# Tuning a nanobody against the antiterminator Rof

The nanobody in this post covers a patch of Rof, a transcriptional antiterminator from Gammaproteobacteria, where strands and loops present many arginines alongside small hydrophobic side chains. Every structure and binding outcome here comes from computation, not measurement.

Target sequence: MTDYRPISCALYSRYEVAILHRTPLRVRWRAADGVTHVETLTPEDLVTRDGEEFLVGHNGAGESRCLRLDRVATVPADAQASPA

Starting nanobody: QVQLVESGGGLVQAGGSLRLSCAASGFTSSDIDTHWYRQAPGKEREWVAAILDDASDTHYADSVKGRFTISRDNAKNTVYLQMNSLKPEDTAVYYCNVYEWGDDGRLDNYWGQGTQVTVSS

Predicted starting complex, target first:
Amino acid sequence: MTDYRPISCALYSRYEVAILHRTPLRVRWRAADGVTHVETLTPEDLVTRDGEEFLVGHNGAGESRCLRLDRVATVPADAQASPA
Amino acid sequence: QVQLVESGGGLVQAGGSLRLSCAASGFTSSDIDTHWYRQAPGKEREWVAAILDDASDTHYADSVKGRFTISRDNAKNTVYLQMNSLKPEDTAVYYCNVYEWGDDGRLDNYWGQGTQVTVSS
């Protein structure tokens, strides 16, 4: 049983475009231990499992992320164009 | 009852300046991200700037970099958009948009009603 609330279609589409172009995203999310993370994520995929939708990607340190879409805040896709 | 009230819009000549305000109330957390969007007649709403809960973490659309500055006064719970070197193409309704983090890590999203900015040549 899940409490996931789907994000808007417009926001979902922006993730799709960012994935297509590998556009870095500034993301903010809160880990299970209560610690807030702010980092730049290169988006790789959107996945659905058990009725929940996730943004999959990696940060500048190469760490993998799988973030539930109703638990992540992002700056719009054109805000962080070039990490390297 | 979350409320966002934009103010500071008006008519200004090209090259002029305006400062927009977004006064926020009813949030249970200071852990909020604030964005400005704008929408010109006949166009889709476009993102302008953001300030994250760390007030030093600011971002701008390419079209406004170097001309606009976003800032926050935590004592007044107000986010500002200082708009300098205004151009006629900056004419739009400017909207404040806030994300608030819940205890479960979910986001809530709120919009203000907008404030009109008109830049004449």

Numbering is sequential along each chain, rather than following an antibody scheme. Each design mutates the best one so far, called the working design.

## 1. D33I

The nanobody's Asp33, in CDR1, lies against Rof's Arg28 and forms a salt bridge with it. D33I appears to impair binding. No reliable complex emerges, plausibly because isoleucine cannot pair with the arginine's charge.

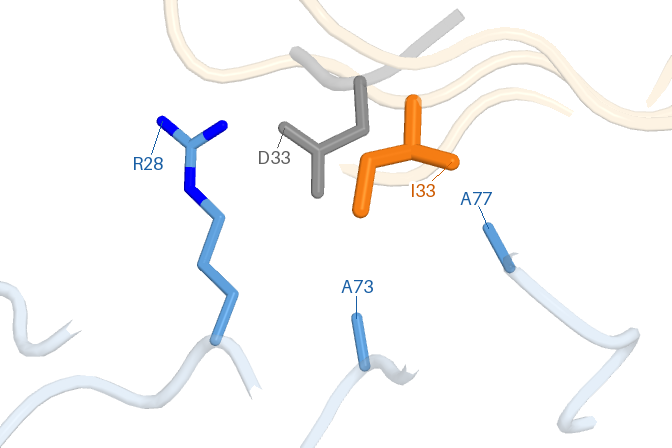
D33I near Rof's Arg28, Ala73 and Ala77, with the old side chain gray, the new one orange and target residues blue. Here and below, any dashes link polar atoms that lie close in one sampled model; some don't hold up in repeat predictions, and the text doesn't count them.

## 2. N109F

Asn109, in CDR3, has no lasting contact with Rof. With N109F applied, binding is presumably enhanced, and this becomes the working design. Phenylalanine makes no steady contact either, so any benefit is probably indirect. Elsewhere, the nanobody's Asp31 gains a hydrogen bond to Rof's Thr36, and its Tyr99 settles against Ala73.

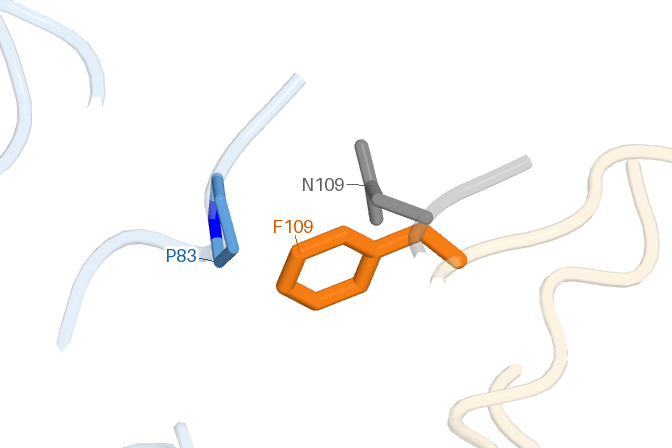
N109F with Rof's Pro83.

## 3. G105Y

Gly105, in CDR3, only grazes Rof's Arg30, Asp70 and Arg71. Swapped into the working design, G105Y is predicted to weaken binding. The nanobody's placement becomes uncertain, perhaps because the loop in its current form cannot accommodate a ring.

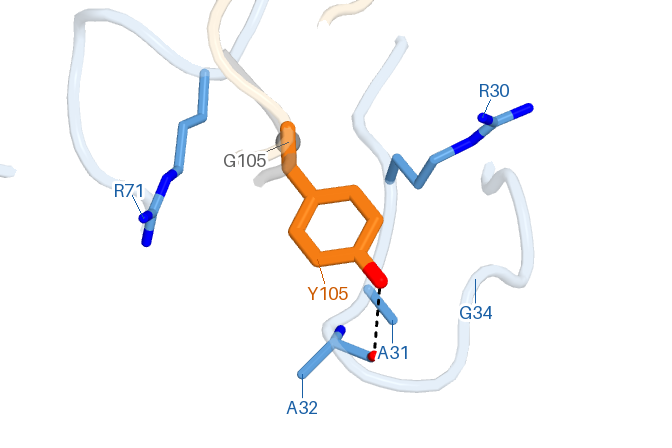
G105Y among Rof's Arg30, Ala31, Ala32 and Arg71.

## 4. D33T

This mutation replaces Asp33, the salt-bridge partner of Rof's Arg28, with threonine. With D33T, affinity will probably fall sharply. There is no dependable pose to inspect, but threonine and isoleucine are both uncharged and branched near the backbone, and either trait could hurt.

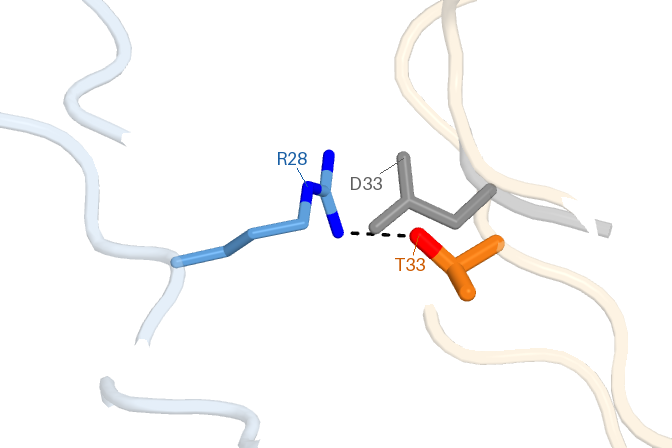
D33T beside Rof's Arg28.

## 5. H59L, G105Y and R106K

His59 in CDR2 rests on Rof's Val75, while Gly105 sits at the edge of contact. Arg106 in CDR3 bonds to Asp3's side chain and backbone and lies against Arg5 and Asp70, despite positive charge nearby. The variant carrying H59L, G105Y and R106K is expected to be the weaker binder. Its docking is unresolved, and since G105Y was unfavorable alone, the other mutations cannot be judged.

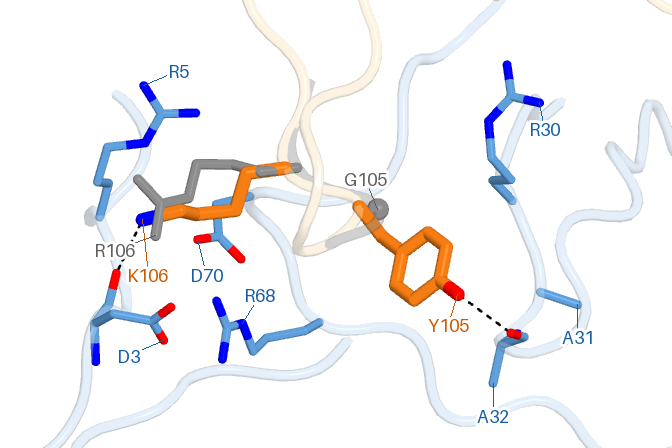
R106K and G105Y near Rof's Asp3, Arg5, Arg30 and Asp70.

## 6. Y99M, G102Y and R106H

In CDR3, Tyr99 touches Rof's Ala73, Gly102 makes a backbone hydrogen bond to Arg30, and Arg106 holds Asp3. Together, Y99M, G102Y and R106H appear to impair binding. No convincing arrangement is found. Histidine is shorter than arginine and mostly neutral, and losing glycine may strain the loop, but the effects cannot be separated.

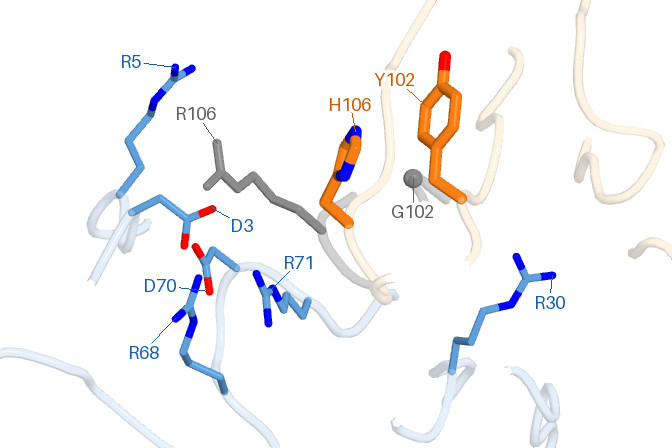
R106H and G102Y near Rof's Asp3, Arg5, Arg30 and Arg71.

## 7. D31I, D33N and G105D

CDR1's Asp31 pairs with Rof's Arg30 and hydrogen-bonds to Thr36, Asp33 pairs with Arg28, and Gly105 contributes little contact. With D31I, D33N and G105D applied, binding is presumably maintained, and the working design stays unchanged.

Ile31 loses touch with Rof and Asn33 keeps only packing against Arg28, but Asp105 takes over the salt bridge to Arg30. That, with added packing on Rof's Val75, may offset the losses.

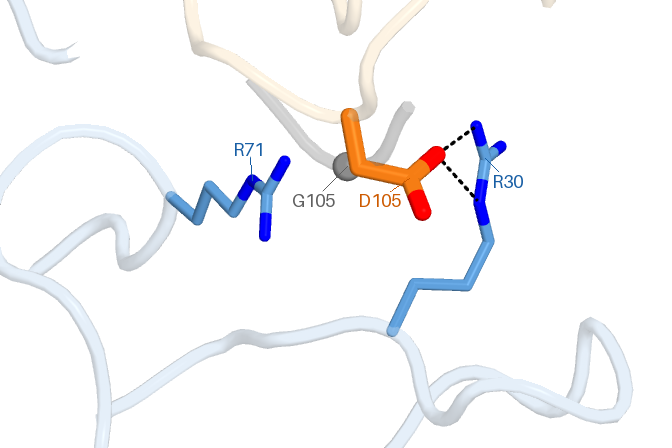
G105D beside Rof's Arg30 and Arg71.

## 8. D31G, D53L and D103N

Asp31 engages Rof's Arg30 and Thr36, CDR2's Asp53 pairs with Arg28, and CDR3's Asp103 brushes Arg30. Introducing D31G, D53L and D103N lowers predicted binding. Gly31 hardly reaches Arg28, Leu53 lies against it without a charge partnership, and Asn103 has no steady contact. Removing so much negative charge, with none added back, probably suits this basic surface poorly.

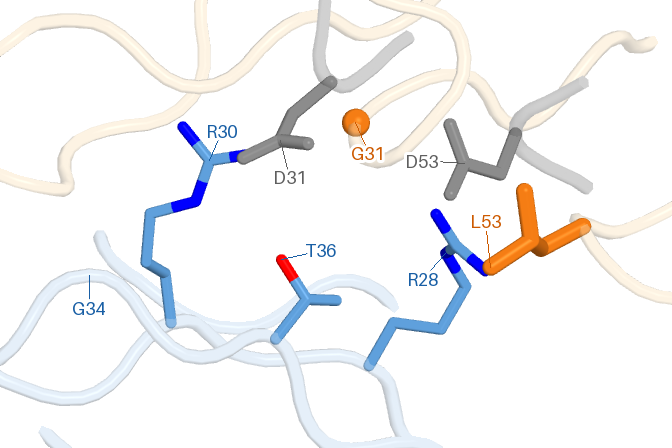
D31G and D53L near Rof's Arg28, Arg30 and Thr36.

## 9. W101F, L107P and D108K

In CDR3, Trp101 lies against Rof's Arg28, Arg30 and Ala73. Leu107 touches Ala73 and hydrogen-bonds through its backbone to Arg5 and Asp70, while Asp108 pairs with Arg5. With W101F, L107P and D108K, affinity will probably stay put, so none is carried forward.

Phe101 contacts Arg28, Trp29 and Arg30, adding a backbone bond to the last. Pro107 rests on Rof's Arg71 and Ala73, and Lys108 makes no lasting contact. New packing may balance the lost polar links.

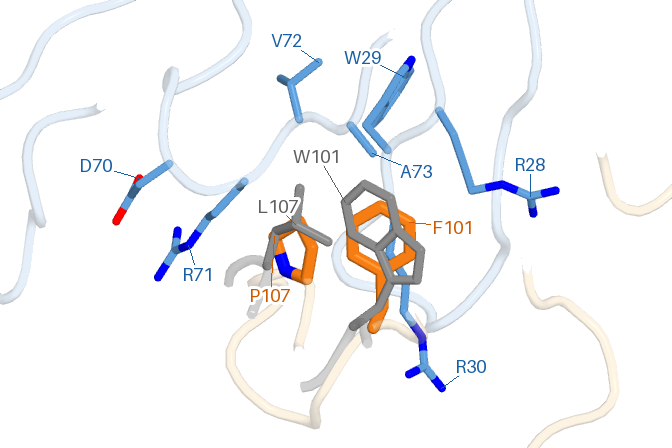
W101F and L107P along Rof's Arg28 to Arg30 and Asp70 to Ala73.

## 10. L52F, H59L and L107P

CDR2's Leu52 and His59 touch Rof's Val38 and Val75, respectively, and Leu107 has its backbone bonds to Arg5 and Asp70. The variant with L52F, H59L and L107P is predicted to be the stronger binder and becomes the working design.

Phe52 spans Rof's Arg28, Val38 and Val75, and Leu59 reaches Arg26 as well as Val75. Pro107 makes only glancing contact, and Asp108 loses its salt bridge. Fuller coverage of the valines is a likely benefit, though no mutation is isolated.

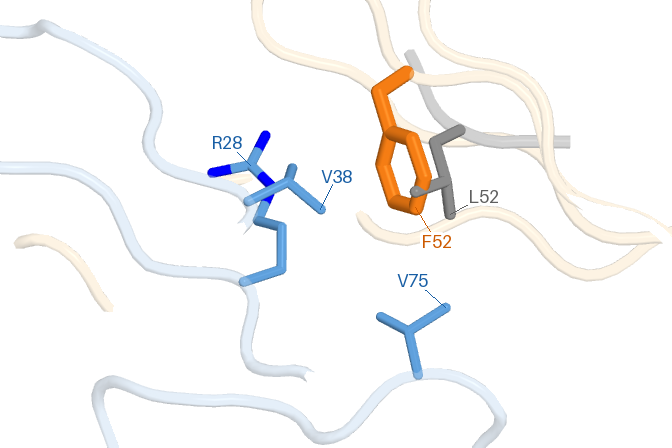
L52F against Rof's Arg28, Val38 and Val75.

## 11. Y99I, G105Y and D108Y

Tyr99 sits on Rof's Ala73, Gly105 skims Asp70 and Arg71, and Asp108 now scarcely meets Arg5. Y99I, G105Y and D108Y appear to improve binding greatly, and all three join the working design.

Tyr105 lies against Rof's Arg30 and Arg71, whose flat charged groups suit an aromatic ring. Ile99 and Tyr108 make only light contact, while the framework's Tyr37 and Trp111 gain packing on Rof's Pro76 and Ser82. G105Y was unfavorable alone, so its value seems to depend on the surrounding mutations, possibly including Pro107.

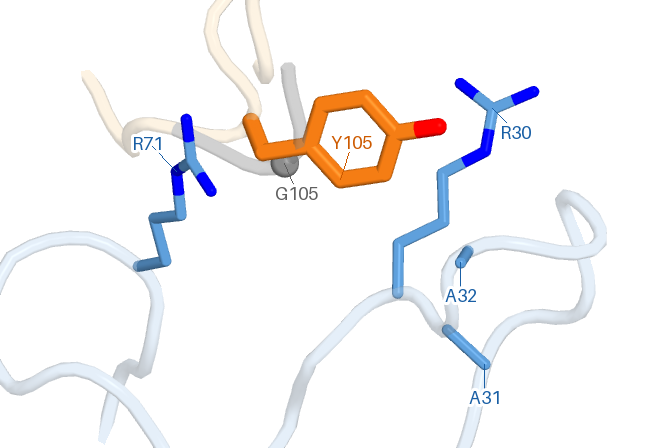
G105Y near Rof's Arg30, Ala31, Ala32 and Arg71.

## 12. P107T

Pro107 only lightly touches Rof's Asp70, Arg71 and Val72. With P107T applied, binding is presumably much reduced. Threonine restores backbone bonds to Arg5 and Asp70 and packs against Arg71 and Val72, but the nanobody's His35, Tyr37 and Trp47 lose packing on Rof's Val75 and Pro76. Proline's rigidity may hold CDR3 in a shape that suits the wider interface.

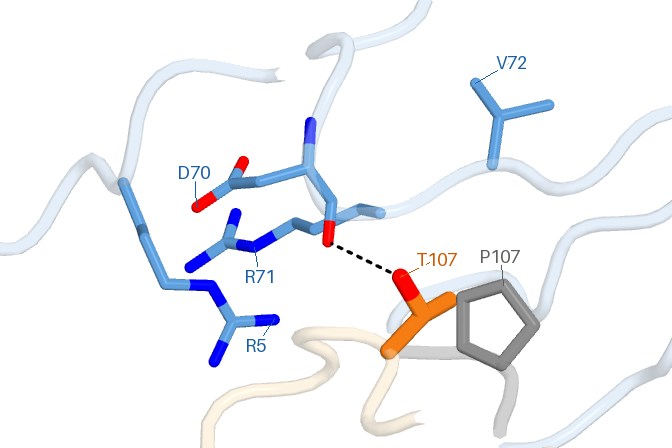
P107T near Rof's Arg5, Asp70, Arg71 and Val72.

## 13. F52L, D104E and P107L

Phe52 covers Rof's Arg28, Val38 and Val75, CDR3's Asp104 makes a backbone bond to Arg71, and Pro107 grazes the same loop. Placed in the working design, F52L, D104E and P107L severely impair predicted binding. No trustworthy complex results. Both leucines were tolerated earlier, so the current design may have come to rely on the ring and the proline, though Glu104 could also contribute.

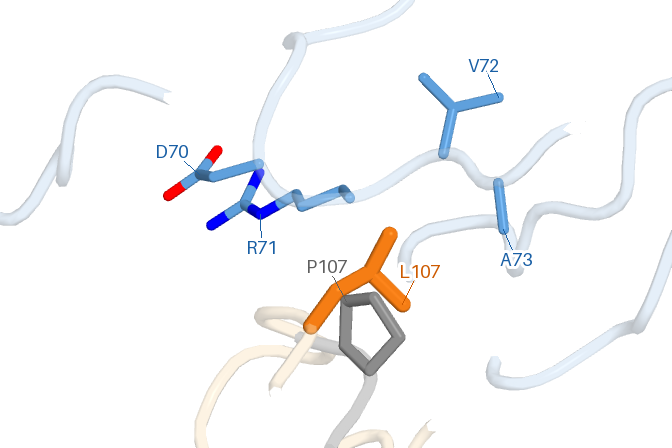
P107L beside Rof's Asp70 to Ala73.

## 14. L59I, W101L and Y105D

Leu59 touches Rof's Arg26, Trp101 spans Arg28 and Arg71 to Ala73, and Tyr105 lies against Arg30 and Arg71. With L59I, W101L and Y105D, affinity will probably decrease.

Ile59 moves to Val75, and Leu101 leaves the Arg71 loop for Arg28 to Arg30. Asp105 forms a salt bridge to Arg30, but Asp31 loses its own, and Tyr37 lets go of Rof's Pro76 and Ala77. The new charge pair apparently cannot repay these losses.

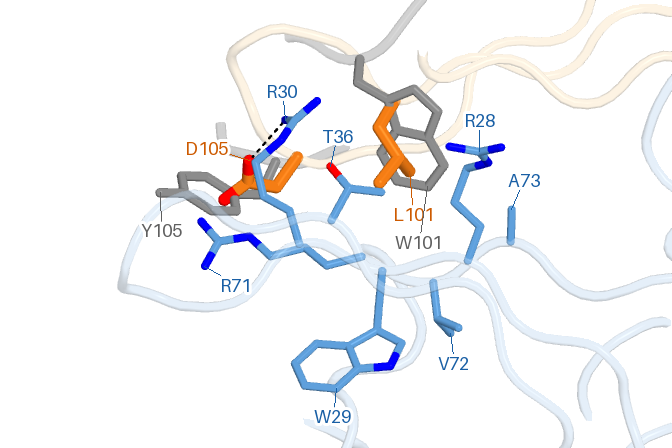
W101L and Y105D near Rof's Arg28, Trp29, Arg30 and Arg71.

## 15. P107Y

Here tyrosine replaces Pro107, which just brushes Rof's Asp70 to Val72. The P107Y variant is expected to be a far weaker binder. Tyrosine packs along Asp70 to Ala73 and bonds to Val72's backbone, yet the neighboring Arg106 loses its salt bridges to Asp3 and Asp70. As with threonine, extra local contact seems to cost contacts elsewhere.

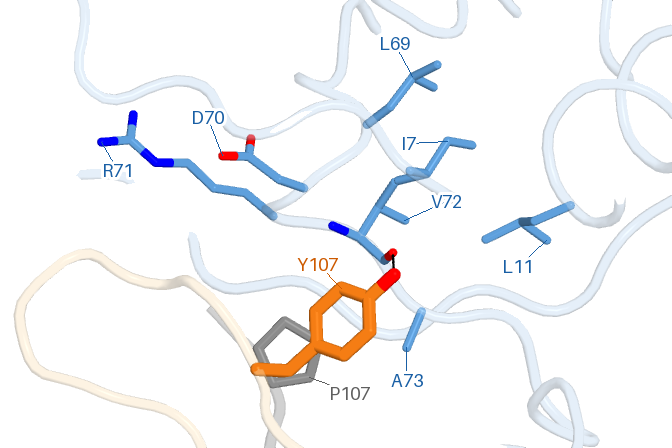
P107Y near Rof's Ile7, Leu11 and Leu69 to Ala73.

## 16. I99E, D104G and F109N

Ile99 skims Rof's Ala73, Asp104 bonds through its backbone to Arg71, and Phe109 now rests on Ala81. I99E, D104G and F109N appear to impair binding badly, and the complex cannot be placed with confidence. Charge beside a nonpolar patch, a looser loop and reversal of the favorable N109F are all possible causes.

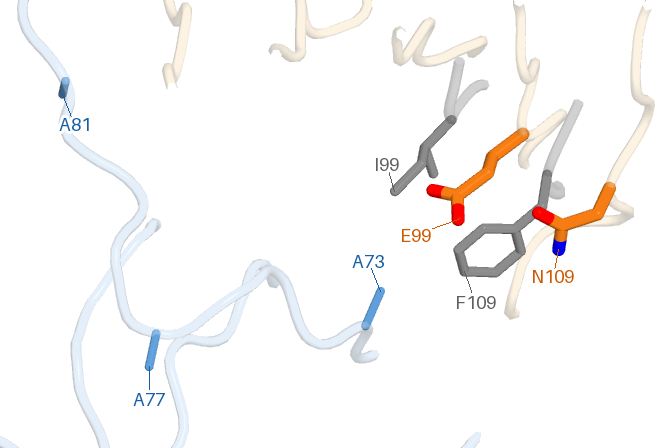
F109N and I99E near Rof's Ala73, Ala77 and Ala81.

## 17. L59I, I99M and W101Y

Leu59 contacts Rof's Arg26, Ile99 grazes Ala73, and Trp101 links Arg28 with the Arg71 loop. With L59I, I99M and W101Y applied, binding is presumably greatly reduced.

Ile59 shifts to Val75 and Met99 to Arg28. Tyr101 bonds to the backbone of Arg28 and Trp29 but abandons the Arg71 loop, while Asp31 loses its bridge to Arg28 and Tyr37 slips off Pro76. Tryptophan's broad reach may matter, although L59I accompanies both of its unfavorable replacements.

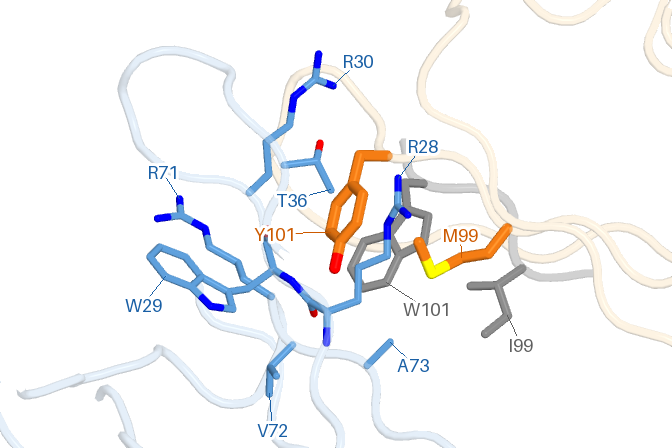
W101Y and I99M near Rof's Arg28, Trp29, Arg30 and Thr36.

## What Rof wants from a binder

Design 11 is the best overall, with a confidently modelled interface and far stronger predicted binding than the start. It carries L52F, H59L, Y99I, G105Y, L107P, D108Y and N109F.

Final nanobody: QVQLVESGGGLVQAGGSLRLSCAASGFTSSDIDTHWYRQAPGKEREWVAAIFDDASDTLYADSVKGRFTISRDNAKNTVYLQMNSLKPEDTAVYYCNVIEWGDDYRPYFYWGQGTQVTVSS

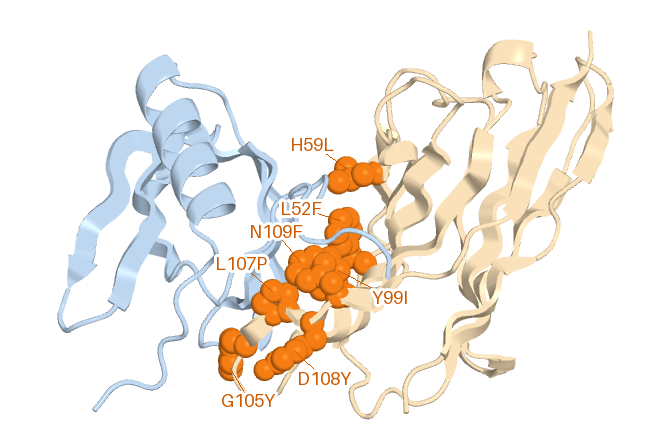
The final complex, with Rof pale blue, the nanobody pale orange and side chains that differ from the start as orange spheres.

The predictions favor acidic partners for Rof's Arg28 and Arg30, supplied by the nanobody's Asp31, Asp33 and Asp53, and an arginine at 106 to meet Rof's Asp3 and Asp70. Aromatic rings do much of the packing: Phe52 over the target's Val38 and Val75, Trp101 from Arg28 to Ala73, and Tyr105 against Arg30 and Arg71. Nearer Rof's tail, Tyr37 and Trp47 cover Pro76, while Phe109 and Trp111 rest on Ala81. Several of these preferences are inferred from grouped mutations or final contacts alone.

The predictions argue against removing acidic groups without compensation, and against replacing Pro107 once the surrounding loop has been remodelled. They also caution against choosing a side chain for its own contacts: on this surface, a snug local fit can come at the expense of the rest of the interface.